Mutating a minibinder against a metallo-beta-lactamase domain protein

The target, a metallo-beta-lactamase domain-containing protein from Pseudomonadota: MLAYIPDDKIVYTGDILFNGGHPIVWAGPVDNWINACDLMLGWDVDVVVPGHGPITDKSGVRALKHYLEYVKAEARKRYDEGMTLEQAVDDISLKEFNSWTDAERIYVTVNNLYQEFSGDTSPPDSVKLFGLMARYEERQKMLHGGCGPNCGHSHH

The starting binder, 63 residues long: SEVIEPTMRELRDAALRMGDYELEYAFRAILEGRKLDPEINELVARAFGSPEFMRRLYRVLRQ

Here is the predicted structure of the unmutated complex.
């Protein structure tokens, strides 16, 4: 849910925007999340208050939109190649988004996209997804020689 | 995503009706020009991040 206060040029995003962290896309087509970003970008606001992290502006909303578009494109490519959910998440580069917290949440987003691509309208298997997310950091350490998902910011 | 478009005065008044005096203070502080204050906005953001709070707020705003 978005709370838009036009008179004060503020939007409160709730859990849609995690400024400095990965979103957790449990429900709905990812396009609905992208459309929420476009709504906020079209509003006359100068203050965007995320559900988590510091106050931001429309630049934070643009970063979220870029992330969602990127993950959707990368997930579509791998889905069309026949990769499983786990294979796709292992293979998608986080790029600049590797600096965001809670990278394991990409499992939920890619699972949601895979369900969308296949036309599966069943609710997500949250037990399976929490299990996959719990193993994400350890799996990323093995793939990246023990550095973990934020390795792009390594300081020896 | 659902969108609500309250005024800040409506939010303050709703917080009072809910008995949430900390949020009433936060909304009043914003009305008084403190919309960029991180502590004030953290209080509001935490409330809007709570599904239970949002259900109560939605009910009060519809009265």
């Amino acid at each position: 849910m978005l709370a838009y206060i036009p008179d004060d040029k503020i939007v409160y995003t709730g859990d849609i925007l995690f400024n400095g962290g990965h979103p957790i896309v449990w429900a709905g087509p990812v396009d609905n999340w992208i459309n929420a970003c476009d709504l906020m970008l079209g509003w006359d606001v100068d203050v965007v208050v995320p559900g988590h992290g510091p106050i931001t502006d429309k630049s934070g909303v643009r970063a979220l939109k870029h992330y969602l578009e990127y993950v959707k494109a990368e997930a579509r490519k791998r889905y069309d190649e026949g990769m499983t959910l786990e294979q796709a998440v292992d293979d998608i580069s986080l790029k600049e988004f590797n600096s965001w917290t809670d990278a394991e949440r990409i499992y939920v987003t890619v699972n949601n996209l895979y369900q969308e691509f296949s036309g599966d309208t069943s609710p997500p298997d949250s037990v399976k997804l929490f299990g996959l997310m719990a193993r994400y950091e350890e799996r990323q350490k093995m793939l990246h020689g023990g550095c973990g998902p934020n390795c792009g910011h390594s300081h020896h | 995503s659902e969108v609500i478009e309250p005024t800040m005065r409506e939010l303050r008044d709703a917080a009072l009706r809910m008995g949430d005096y900390e949020l009433e203070y936060a909304f009043r502080a914003i009305l008084e020009g403190r919309k960029l204050d991180p502590e004030i906005n953290e209080l509001v953001a935490r409330a809007f991040g709570s599904p239970e709070f949002m259900r109560r707020l939605y009910r009060v705003l519809r009265q």

The site centred on the target's N-terminal strand, Leu2 to Ile5, which paired with a short binder strand. Beside it, the binder's helices and a loop covered a mostly hydrophobic patch made of target Ile10, Tyr12, Val47, Val49 and Ile55, with Asp8 and Asp46 at its edge. All structures and effects here were computed, not measured. Each round was compared with the parent, meaning the best design up to that point.

Round 1 was I4L. Binder Ile4 lay against target Met1 and Ala3 and made backbone hydrogen bonds to Leu2 and Tyr4. Predicted affinity was about the same, and the parent stayed. Leucine kept the hydrogen bonds but lost the packing, which suggests that strand pairing mattered more here than side-chain fit.

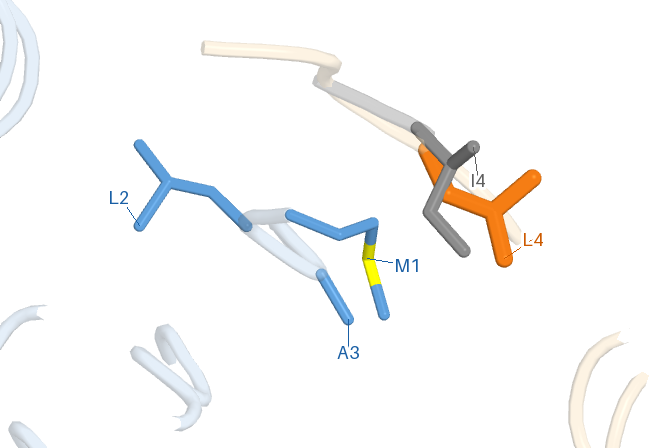
I4L beside target Met1, Leu2 and Ala3, with the old side chain gray, the new one orange and target residues blue. Only one of the repeated predictions is pictured each time, with dashes for its possible hydrogen bonds; the description keeps to bonds found in a majority of the models.

Round 2 combined V3I, T7K, L11Y and L36S. Binder Val3 rested on target Leu2 and Trp43, Leu11 on Ile5 and Leu36 on Val47, while Thr7 only grazed Ile5 and Asp7. With these applied, predicted binding fell sharply. No reliable pose emerged. Three hydrophobic contact residues had changed together, so the loss could not be pinned on one.

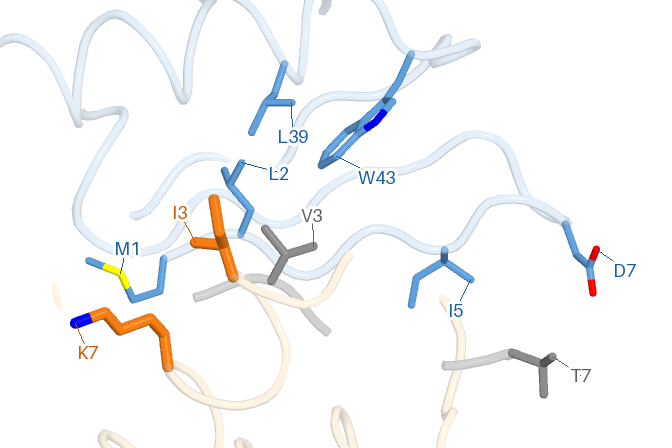
V3I and T7K near target Leu2, Ile5, Asp7 and Trp43.

Round 3 brought I4L together with P6D, K35I and L36F. Binder Ile4 paired with the target strand, Pro6 brushed it, and Leu36 touched target Val47. Lys35 lay across target Ile10 and Val47, hydrogen bonded to the Asp8 backbone and formed a salt bridge with Asp46. The computed verdict was much weaker binding, with no dependable placement. Isoleucine cannot supply lysine's polar interactions, making K35I a plausible but unproven cause.

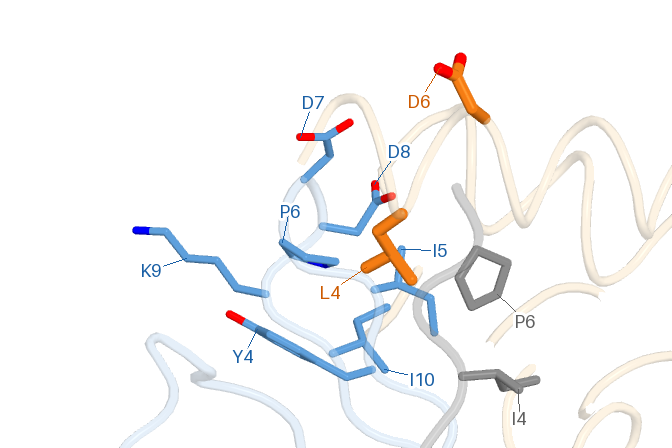
I4L and P6D, overlaid on the parent's pose, beside target Tyr4 to Ile10.

Round 4 tried E5P, I30E, D37F and N41H. Binder Glu5 lay on target Tyr4, and Asn41 hydrogen bonded to Tyr12 while touching Val49 and Ile55. Ile30 skimmed target Ile10 and Tyr12, and Asp37 skimmed Ile55. The set was predicted to hurt binding badly, and the pose became uncertain. Proline tends to disrupt strands, and glutamate at binder position 30 would put a charge near a greasy patch, so either may have contributed.

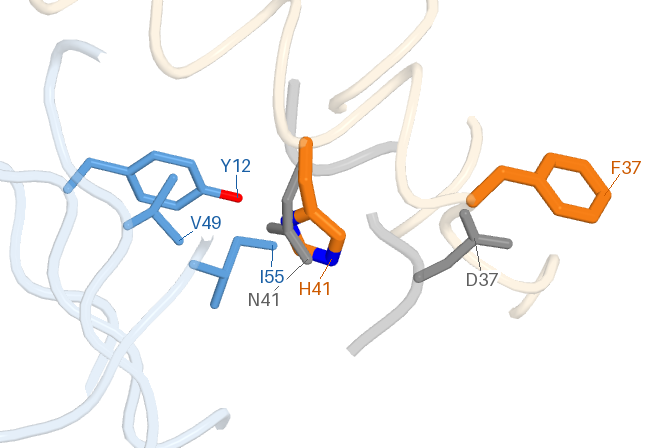
N41H and D37F with target Tyr12, Val49 and Ile55.

Round 5 made one change, V44W, where the binder's valine sat against target Tyr12. The expected outcome was a steep decline in binding. The variant could not be placed with confidence. Tryptophan was probably too large for the space between the binder helix and that tyrosine ring.

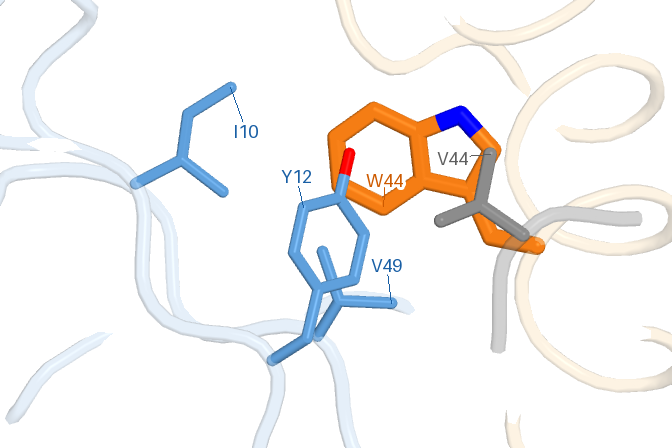
V44W, overlaid on the parent's pose, with target Ile10, Tyr12 and Val49.

Round 6 grouped E2L, M8T, F48Y and G49R. Binder Glu2 touched target Met1 and paired with the Leu2 backbone, Met8 lay on Ile5, and Phe48 covered Ala3 and Tyr12. Gly49 had no consistent contact. Modelled with the target, this variant looked like a far weaker binder and had no trustworthy pose. Shortening the methionine or burying a new hydroxyl could have spoiled the packing, though neither was tested alone.

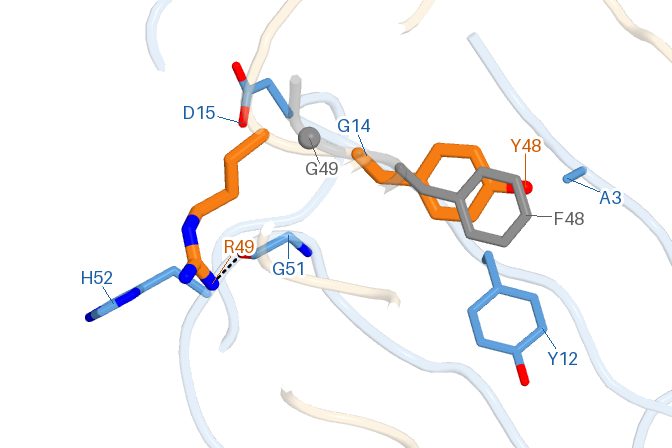
F48Y and G49R near target Ala3, Tyr12, Asp15 and His52.

Round 7 was L36Y, at the binder loop leucine that touched target Val47. Predicted affinity held roughly level, so the parent was kept. Tyrosine retained that contact and added a hydrogen bond to target Asp46. A bond at the edge of an interface competes with water, which may be why it brought no clear gain.

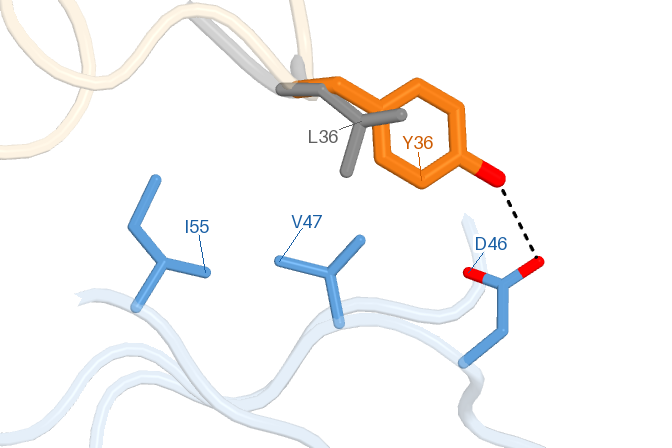
L36Y with target Asp46, Val47 and Ile55.

Round 8 combined E2Y, V3D, I4F and I30M. Binder Glu2, Val3 and Ile4 ran along target Met1 to Tyr4, with Val3 also reaching Trp43, and Ile30 lightly touched Ile10 and Tyr12. With these in place, binding was predicted to be greatly reduced, and no convincing complex formed. Aspartate suits neither a strand nor hydrophobic neighbours, so V3D was one suspect among several.

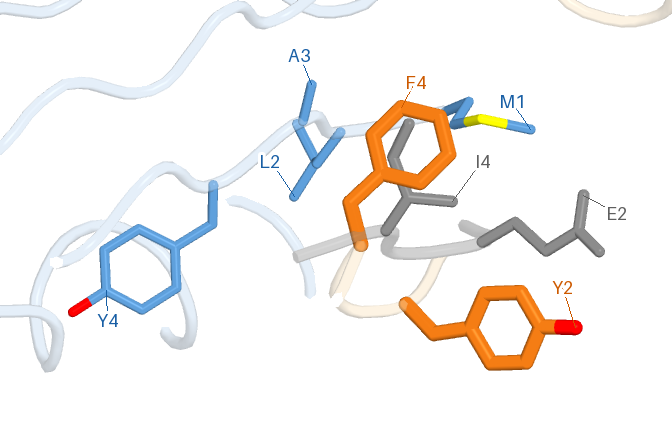
I4F and E2Y, overlaid on the parent's pose, along target Met1 to Tyr4.

Round 9 tested L11F, replacing a binder leucine that rested on target Ile5. The verdict on predicted binding was much worse, with the pose left unresolved. Tyrosine at this position had been part of round 2's loss, so there seemed to be little room for an aromatic ring.

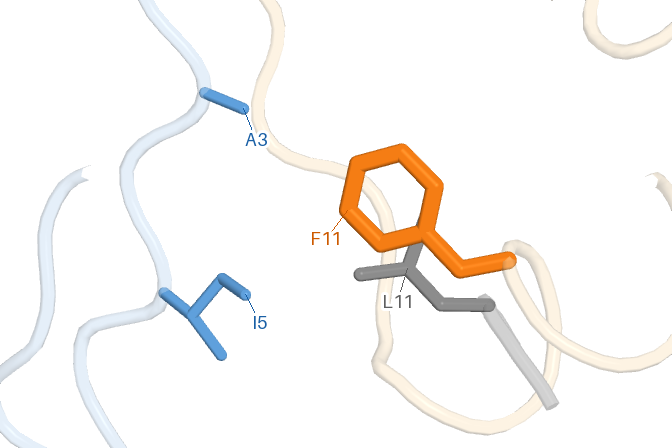
L11F next to target Ala3 and Ile5.

Round 10 tried E5R, M8L, E24Y and F48L. Binder Glu5 touched target Tyr4, Met8 touched Ile5, and Phe48 touched Ala3 and Tyr12, while Glu24 had no lasting contact. Together the mutations were computed to hurt binding. The new arginine still met target Tyr4, the leucine at 8 kept Ile5 and added Asp8, and the tyrosine at 24 stayed clear. The leucine at 48 kept Tyr12 but lost Ala3, so poorer coverage there may explain part of the drop.

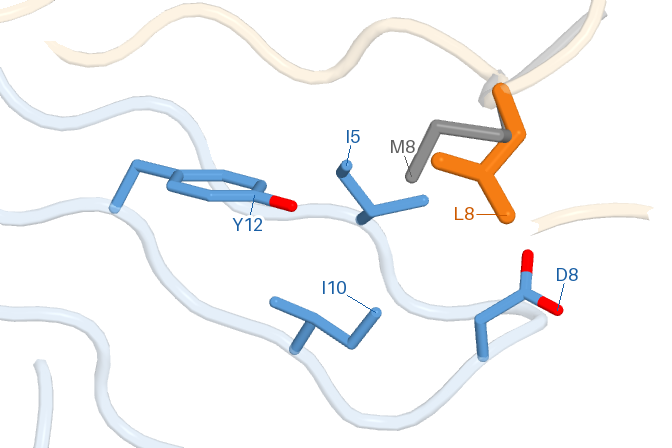
M8L with target Ile5, Asp8, Ile10 and Tyr12.

Round 11 changed only I30G, at a binder helix residue that just reached target Ile10 and Tyr12. The predicted result was a large decline, with no reliable pose. Such light contact does not explain that. The isoleucine probably supported the binder's own fold, and glycine both removes packing and destabilises helices. The other replacements here, in rounds 4 and 8, had also come with large predicted losses.

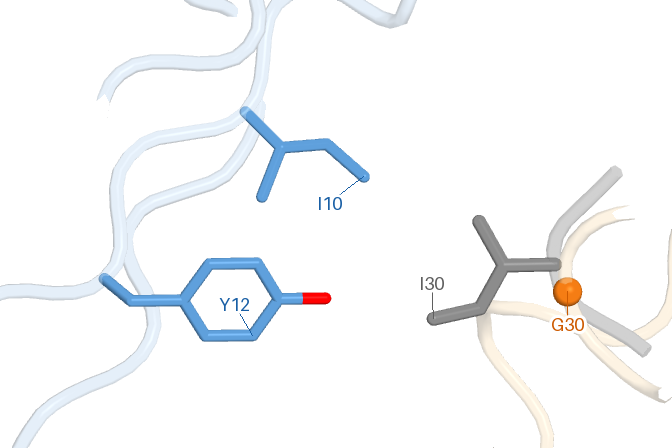
I30G facing target Ile10 and Tyr12.

Round 12 grouped V3Y, E5D, K35F and A45F. Binder Val3 lay on target Leu2 and Trp43, Glu5 on Tyr4, and Ala45 just met Val49 and Pro50. Lys35 spanned target Asp8, Ile10, Asp46 and Val47. In the model this variant appeared to bind far more weakly and found no settled position. Losing the salt bridge and crowding in three rings were both possible causes.

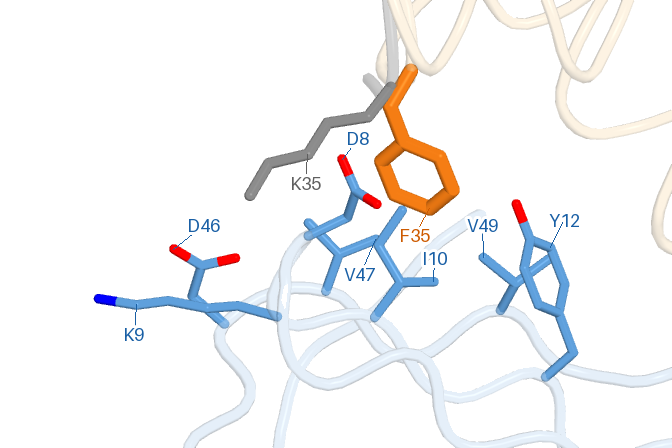
K35F, overlaid on the parent's pose, near target Asp8, Ile10, Asp46 and Val47.

Round 13 combined I4Y, T7S, K35Y and N41F. Binder Ile4 paired with the target strand, and Thr7 grazed target Ile5 and Asp7. Lys35 made polar links to target Asp8 and Asp46, and Asn41 to Tyr12. Predicted affinity worsened greatly, and the pose was uncertain. Removing both the lysine's charge and the asparagine's amide may have cost the interactions that oriented the binder.

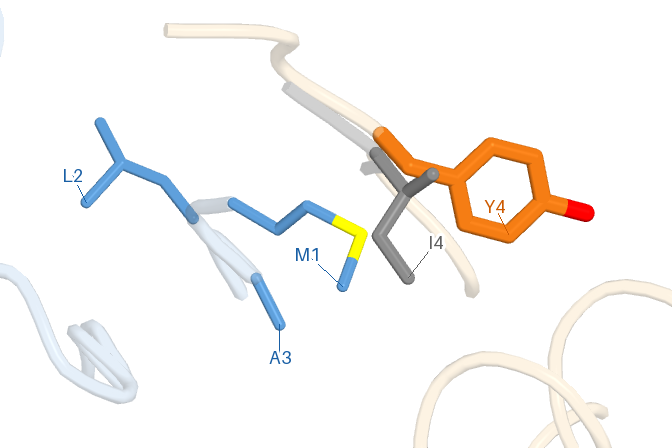
I4Y beside target Met1, Leu2 and Ala3.

Round 14 was E5T, at the binder strand glutamate lying on target Tyr4. With it applied, predicted binding was enhanced, and this variant became the parent. Threonine touched the same tyrosine, so the contacts do not explain the gain. Its beta-branched side chain favours strands and may have steadied the pairing, which the proline, arginine and aspartate tried earlier would be less likely to do.

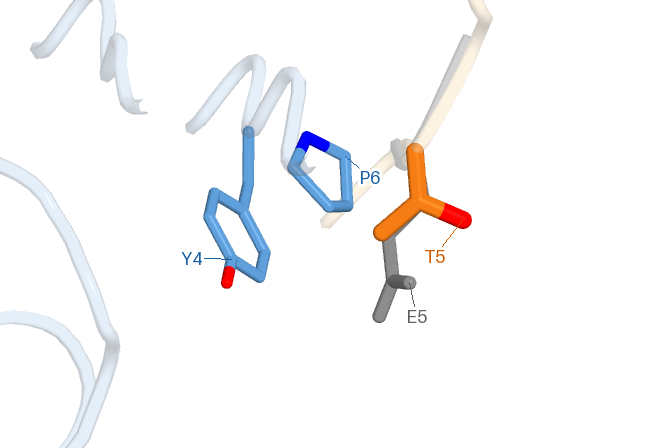
E5T with target Tyr4 and Pro6.

Round 15 added S1Y, E2M, T7N and P38I to that parent. Binder Ser1 brushed target Ile16 and Ala36, Glu2 paired with the Leu2 backbone, Thr7 grazed Ile5 and Asp7, and Pro38 grazed Ile55. The computed verdict was weaker binding, so the set was dropped. The new tyrosine spread over target Leu2, Ile16, Asn32, Ala36 and Leu39, the methionine kept the pairing and picked up Met1, and the other two stayed marginal. More contact did not yield a better prediction, for reasons the contacts leave unclear.

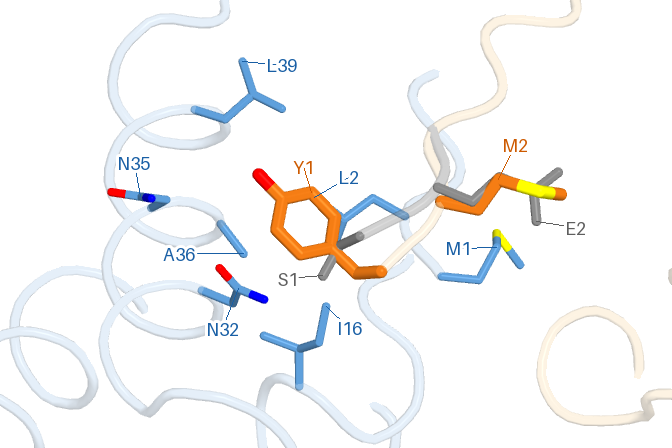
S1Y and E2M with target Met1, Leu2, Ile16, Asn32, Ala36 and Leu39.

Round 16 tried P6V, T7S, N41Q and V44I. Binder Pro6 brushed target Tyr4 to Pro6, and Thr7 brushed Ile5 and Asp7. Asn41 hydrogen bonded to target Tyr12 and touched Val49 and Ile55, while Val44 lay on Tyr12. The set was predicted to help binding and was carried forward. Valine, which has the backbone NH that proline lacks, formed a backbone hydrogen bond with target Tyr4. Glutamine kept the asparagine's contacts and added packing on Tyr12, isoleucine stayed on that ring, and serine remained peripheral. Binder Thr5 shifted from target Tyr4 to Pro6, while binder Ile4 lost Met1 and Leu36 lost Val47. Longer strand pairing and a snugger fit on Tyr12 are plausible reasons, but no mutation was isolated.

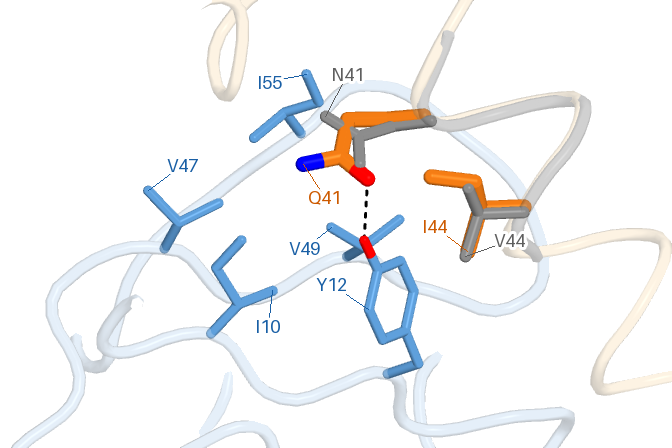
N41Q and V44I with target Ile10, Tyr12, Val47, Val49 and Ile55.

The best design overall carried E5T, P6V, T7S, N41Q and V44I. It had a confidently modelled interface and was predicted to bind far better than the start.

Its sequence: SEVITVSMRELRDAALRMGDYELEYAFRAILEGRKLDPEIQELIARAFGSPEFMRRLYRVLRQ

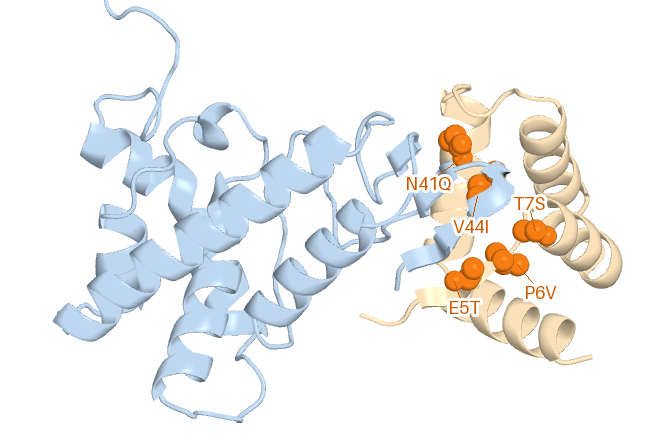
The final complex, with the target pale blue, the binder pale orange and side chains that differ from the start as orange spheres.

For this target, the predictions favoured a binder strand whose positions 2, 4 and 6 pair with the backbone of target Leu2 and Tyr4. Strand-friendly side chains suited it: valine at 3 against target Leu2 and Trp43, isoleucine or leucine at 4, threonine at 5 and valine at 6. Around target Tyr12, the favoured binder had a hydrogen-bonding amide at 41, a modest branched aliphatic residue at 44 and phenylalanine at 48, which also reached Met1 and Ala3. Binder Met8 and Met54 covered target Ile5 and Met1 respectively, and Lys35 linked target Asp8 and Asp46, though the lysine was only ever replaced alongside other mutations.

The clearest things to avoid in the binder, each tested alone, were tryptophan at 44, phenylalanine at 11 and glycine at 30. Extra contacts from tyrosine at 36, or at 1 within a larger set, brought no predicted gain. Overall, the predictions favoured a well-paired strand and closely fitting side chains over added aromatic bulk.